The target is a bacterial nucleotide-binding protein.

Target sequence: MITSVDTNIILDLLIPGEPFSESSKVLLDRHLAKGKLIICEVVFAELAAGFPTEEELGCFLADTGMKVVSSNDRALFLAGSRWAEYSRRSARSRLLCGKCGHAFEVSCPECGTILGKRLHVLADFLIGAHALVQADCLLSRDLGLYRTYFADLKVVNSI

Starting binder: MSRRERLQAAAKVMPHAYRAYRLARDGASDEALEALARTLVENGFTEEEIAEVLEMVKHIRSILLPFSNREEFDRGLDRFERLVRRYLRRRR

Folding the sequences together gives this model.
Amino acid sequence: MITSVDTNIILDLLIPGEPFSESSKVLLDRHLAKGKLIICEVVFAELAAGFPTEEELGCFLADTGMKVVSSNDRALFLAGSRWAEYSRRSARSRLLCGKCGHAFEVSCPECGTILGKRLHVLADFLIGAHALVQADCLLSRDLGLYRTYFADLKVVNSI
Amino acid sequence: MSRRERLQAAAKVMPHAYRAYRLARDGASDEALEALARTLVENGFTEEEIAEVLEMVKHIRSILLPFSNREEFDRGLDRFERLVRRYLRRRR
Repeated sequence: MITSVDTNIILDLLIPGEPFSESSKVLLDRHLAKGKLIICEVVFAELAAGFPTEEELGCFLADTGMKVVSSNDRALFLAGSRWAEYSRRSARSRLLCGKCGHAFEVSCPECGTILGKRLHVLADFLIGAHALVQADCLLSRDLGLYRTYFADLKVVNSI
Repeated sequence: MSRRERLQAAAKVMPHAYRAYRLARDGASDEALEALARTLVENGFTEEEIAEVLEMVKHIRSILLPFSNREEFDRGLDRFERLVRRYLRRRR
């Protein structure tokens, strides 16, 4: 069994005050016992912000049994394809207030451009597509984007 | 909180916390612990930021370190904390 790991699961191991630290460790240990833990290059790059050298990040990955498996061309194309679907739907969406449900638009005060959902979420699409193509499941606390755009991906967030 | 926000909030302390964790786990020499302690103080870490580093080290220990290894680890962490405190006093 090949299990891909999202950054948020890994941060549960490192950052204090998270309610899921123990369960994320149990999930990782359980999936490692079933086979391999992998991360894509996007997850590696995000983690690199929290480590002083490539060597130390490598030691952390070795200590936790995770290996980097780079995205192949099929995964990259799929990521772009699902992201394009998201971008089309987001261009039509207005923001909703979480308290009262009021729909509104935000515009740039300098140029008047209507601000939509930001396209910088491509990283999530790269992570999801890599897991779908190159693994059997994804460990992640964040189900929202994957539920909508990767319904064919098995996402595991609890024991 | 998003993973980006979590990484940004931890970005200053996490590299040093993991470094300290490894040194204490591996039974590193007093010289190696001192070098890290000196690095934190010379880079201008406040007492509050050093407390964050130490809290993060303890968290990582509780999650990743087998129970049987914790006594020796805690001795190394105590040495590291004393070295940091000594360097902080020199900075005033």

All structures and binding outcomes here are predicted from models of the target and binder together, not measured.

Problem: What happens when the binder takes P15F in helix 1 and E55T in helix 3?

Solution: The predicted effect is strongly negative, and the starting design remains the baseline. Binder P15 rests against target G50, F51 and P52, while binder E55 touches target P16. The mutant has no reliable modelled pose. A phenylalanine may be too large for the proline's place, but either edit could be responsible.

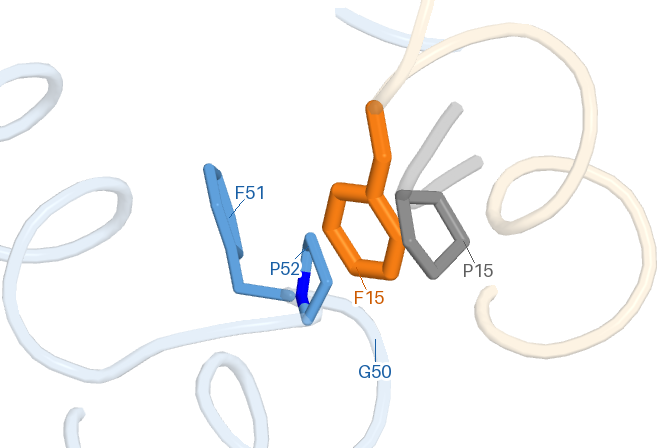
P15F beside target G50, F51 and P52, with the old side chain gray, the new one orange and target residues blue. The close-ups each come from a single predicted structure, whose polar contacts are dashed; the text goes by what most predictions agree on, which may be fewer bonds.

Problem: How does the binder fare with E55D and H59F, both in helix 3?

Solution: Again the predicted effect is strongly negative, with no dependable pose. Binder H59 hydrogen-bonds to the backbone of target D12 and I15 and lies against target L14, I15 and P16. Phenylalanine cannot make those side-chain bonds, a plausible cause, though the shorter D55 might also lose its reach to target P16.

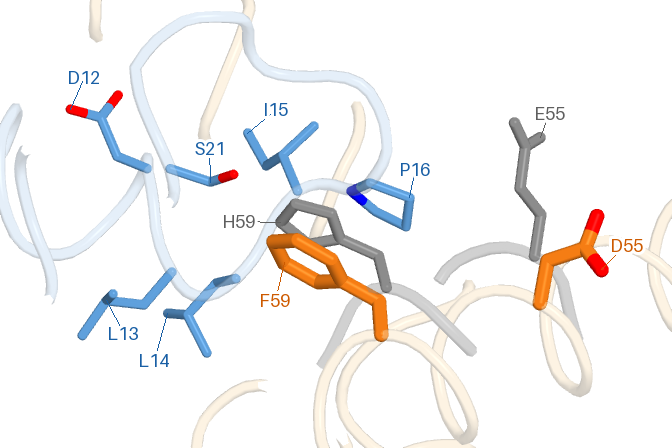
H59F and E55D, with target D12 through P16 and S21.

Problem: What do R3L and R4H do at the start of helix 1?

Solution: They have a strongly negative predicted effect. Binder R3 touches target T7 and forms salt bridges with target E46 and D124, whereas binder R4 has no consistent partner. Leucine cannot pair with those acids, but without a trustworthy pose for the mutant, the cause stays open.

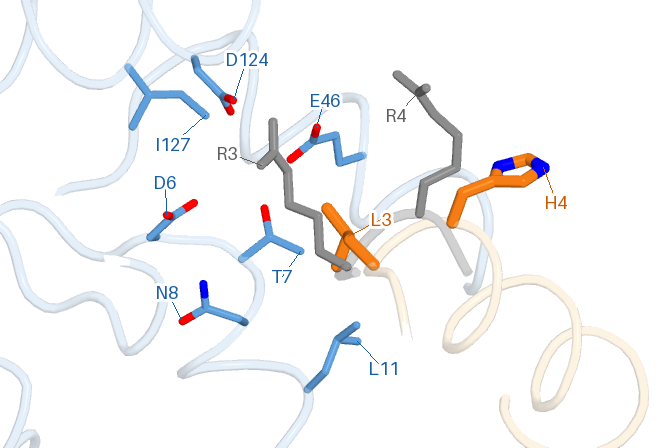
R3L and R4H near target T7, E46 and D124.

Problem: Suppose R3A is combined with L64V in helix 3. What follows?

Solution: The predicted effect is negative, so the baseline stands. Binder A3 keeps target T7 but gives up the salt bridges. Binder V64 touches target D63 in place of leucine's partners, target K25 and T64. Binder R6 also loses its hydrogen bond to the backbone of target N8. This mutant cannot tell us which edit costs more.

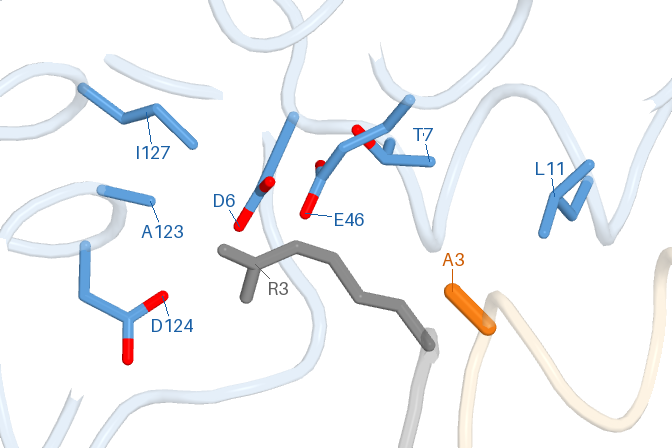
R3A near target T7, E46 and D124.

Problem: What comes of A10Y alone, in helix 1?

Solution: This edit is negative in its predicted effect. Binder A10 touches target I15, while the tyrosine reaches target L11, L47 and G50 and hydrogen-bonds to the L47 backbone. Meanwhile binder R3 stops packing against target T7 and E46, and binder R6 loses its bond to target N8. The ring seems to gain contacts by displacing its neighbors.

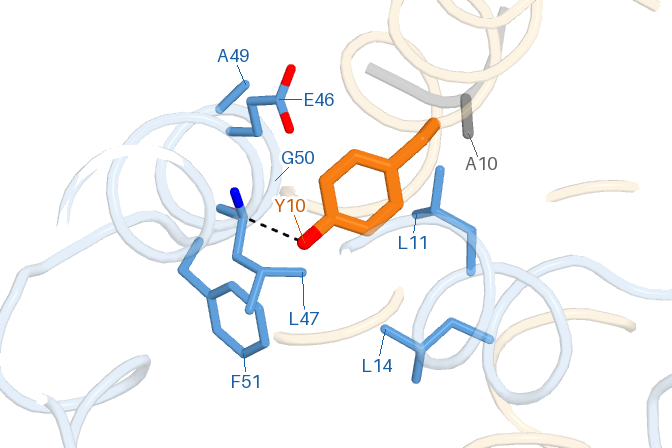
A10Y among target L11, L47 and G50.

Problem: How does I63M in helix 3 compare with the baseline?

Solution: The predicted effect is positive, and this mutant becomes the baseline. Binder M63 keeps isoleucine's contacts with target L13 and S21 but drops target K25. Next door, binder L64 trades target K25 for target F60. The flexible, unbranched methionine may let this end of the helix settle onto a more hydrophobic surface.

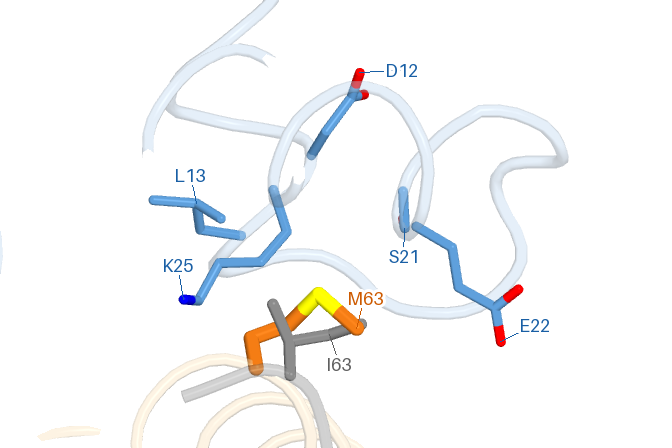
I63M beside target L13, S21 and K25.

Problem: With M63 in place, what results from R3A together with E52Q in helix 3?

Solution: The pair has a positive predicted effect, and both edits join the baseline. Binder A3 sits against target T7 and N8, without arginine's salt bridges to target E46 and D124, so those bridges appear dispensable. Binder position 52 has no lasting target contact before or after. The contacts do not explain the gain, though it casts suspicion on L64V in the earlier R3A mutant.

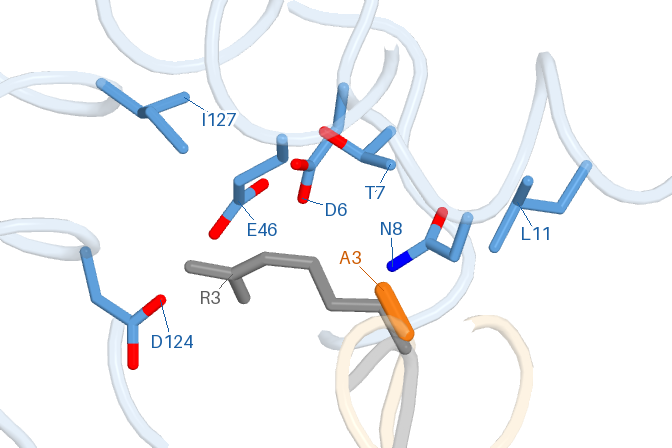
R3A with target T7, N8, E46 and D124.

Problem: Does M14L, in the binder's helix 1, make a difference?

Solution: The predicted effect is neutral, and the baseline keeps methionine. Both side chains lie against target L14 and G50, suggesting that either medium-sized hydrophobic residue serves here.

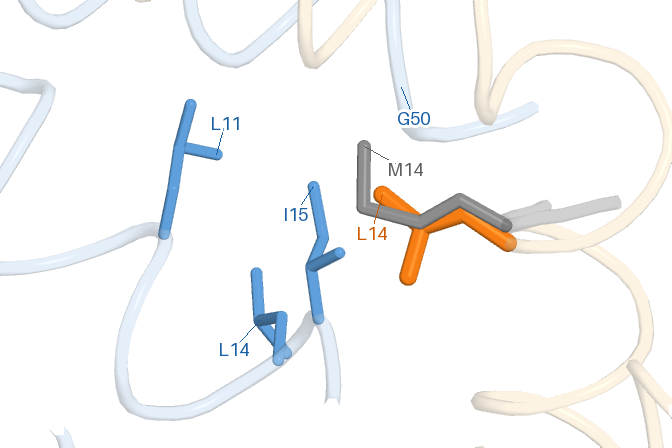
The binder's M14L next to target L14 and G50.

Problem: What about R4K in helix 1 with L64E in helix 3?

Solution: The predicted effect is strongly negative. Binder position 4 stays clear of the target. Binder L64 packs against target F60, but E64 only grazes target K25, and a new backbone hydrogen bond from binder M63 to that lysine does not compensate. Replacing hydrophobic packing with a charge is the likelier cause, since R4K is conservative.

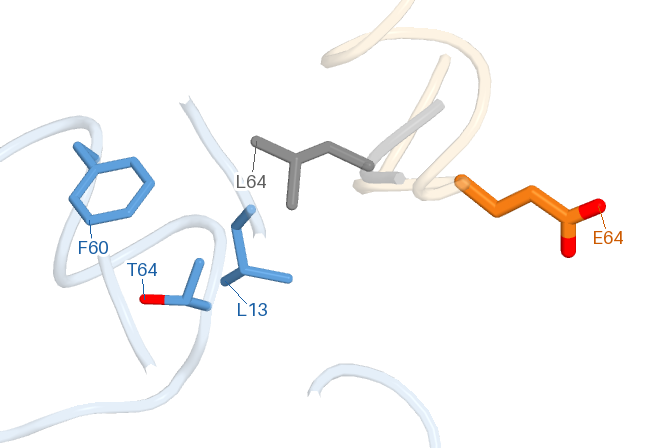
L64E near target L13, F60 and T64.

Problem: Where do R4Q in helix 1 and I60Q in helix 3 leave the design?

Solution: Their predicted effect is positive, and both enter the baseline. Binder Q60 keeps isoleucine's packing against target L14 and adds a hydrogen bond to its backbone. Binder Q4 now brushes target E46. Binder M1 and R6 gain hydrogen bonds to target N8, although the salt bridges from binder R6 to target E18 and binder R22 to target E56 disappear. The new hydrogen bonds may explain the gain, but neither edit is tested alone.

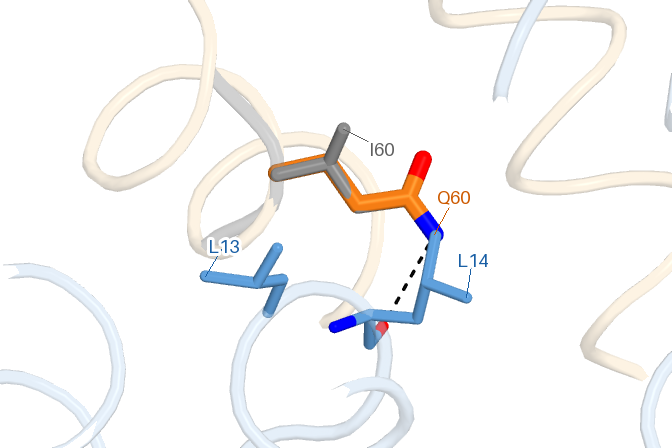
I60Q beside target L13 and L14.

Problem: What is the result of M1S at the binder's N-terminus plus E55Q in helix 3?

Solution: The predicted effect is neutral, so neither is kept. Binder M1's backbone hydrogen bond to target N8 gives way to glancing contacts between S1 and target E46 and D124. Binder Q55 touches target P16 just as glutamate does. Neither that terminal bond nor the charge at 55 looks essential.

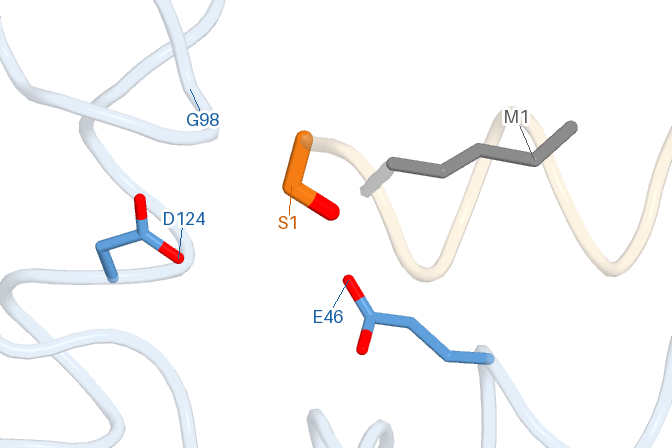
M1S near target E46 and D124, with the old binder laid onto the new pose.

Problem: And if E55Q is paired with S2L in the N-terminal loop?

Solution: There is no appreciable predicted effect, and the baseline is unchanged. Binder position 2 only skims target N8 as either serine or leucine, and binder Q55 again meets target P16. The leucine apparently finds nothing to bury itself against.

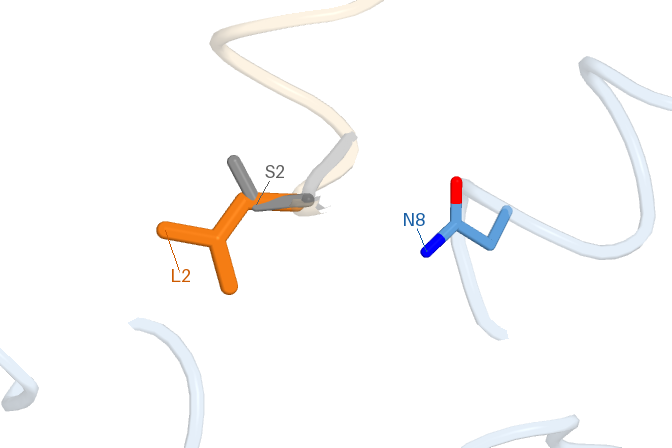
S2L beside target N8.

Problem: How does the design respond to M1I at the N-terminus and L7Y in helix 1?

Solution: A strongly negative effect is predicted. Binder L7 lies against target L11 and E46. Y7 keeps L11, leaves E46 and extends to target L47, A49 and G50, hydrogen-bonding to the L47 backbone. Binder positions 1 and 6 each lose a hydrogen bond to target N8. As with A10Y, a bulky ring may be shifting helix 1, though M1I could contribute.

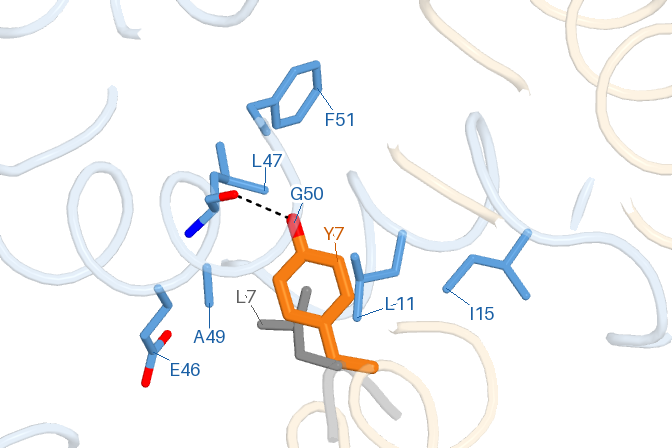
L7Y among target L11, E46, L47, A49 and G50.

Problem: What do Q60Y and L64F bring to helix 3?

Solution: Together their predicted effect is negative. Binder Y60 preserves both the packing and the backbone hydrogen bond with target L14. Binder F64 keeps target L13 but exchanges target F60 for K25 and T64. Farther away, binder M1 and R6 lose their bonds to target N8. The larger side chains may tilt the binder, but their separate roles are unresolved.

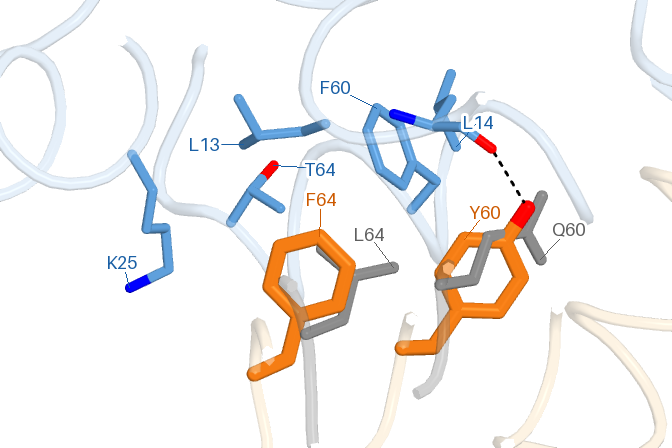
L64F and Q60Y with target L13, L14, K25, F60 and T64.

Problem: What does M56F do in helix 3?

Solution: Its predicted effect is neutral, and methionine stays. Both residues rest on target I15 and P16, so this spot seems to accommodate a ring without rewarding it.

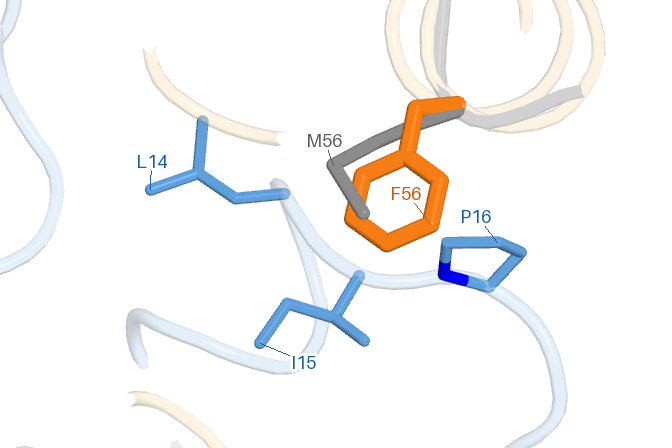
M56F against target I15 and P16.

Problem: How do H59Y and Q60N in helix 3 play out?

Solution: The predicted effect is negative, and neither is carried forward. Binder Y59 keeps the hydrogen bond to the backbone of target D12, adds one to target S21 and packs more widely, but loses histidine's bond to the target I15 backbone. Binder N60 still bonds to target L14 but no longer packs against it. Binder E55 and M56 lose target P16 and I15, respectively. The original pair probably fits this stretch more closely.

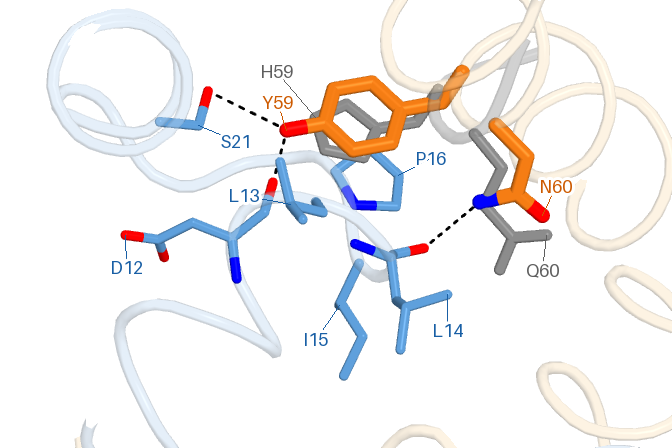
H59Y and Q60N with target D12 through P16 and S21.

The best design carries R3A, R4Q, E52Q, I60Q and I63M. Its predicted binding is far better than the starting design's, and its interface is modelled with confidence.

Final binder: MSAQERLQAAAKVMPHAYRAYRLARDGASDEALEALARTLVENGFTEEEIAQVLEMVKHQRSMLLPFSNREEFDRGLDRFERLVRRYLRRRR

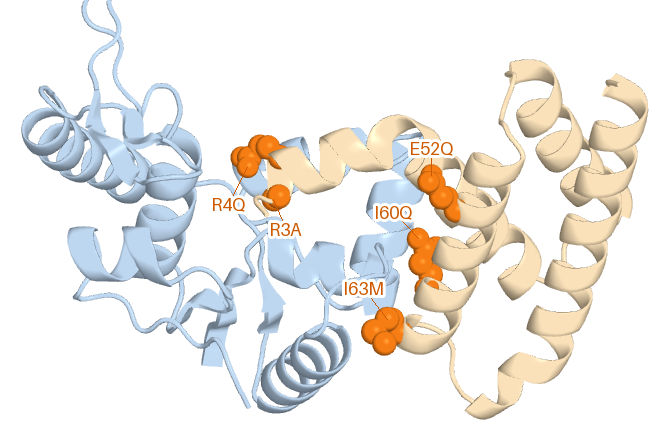
The final complex, with the target pale blue, the binder pale orange and side chains that differ from the start as orange spheres.

The predictions favor a binder that combines hydrophobic packing with backbone hydrogen bonds along target D12 through P16. In helix 3, that means histidine at binder position 59, glutamine at 60, flexible methionine at 63 against target L13 and S21, and leucine at 64 against target L13 and F60. Binder positions 14 and 56 accept more than one hydrophobic side chain, while 2 and 55 tolerate some change.

In helix 1, the favored design has alanine at 3 and 10, leucine at 7 against target L11, and proline at 15 against target G50 and P52. Binder Y18 covers target F51 and F60, and binder R6, R19 and R25 pair with target D12, E56 and D63, although those binder residues are never varied.

The predictions discourage tyrosine at binder position 10. With less certainty, because the edits come in pairs, they also discourage large rings at 7 and 15, replacing H59, and valine, phenylalanine or especially glutamate at 64. On this target, extra contacts appear to be of little use when they disturb the fit already there.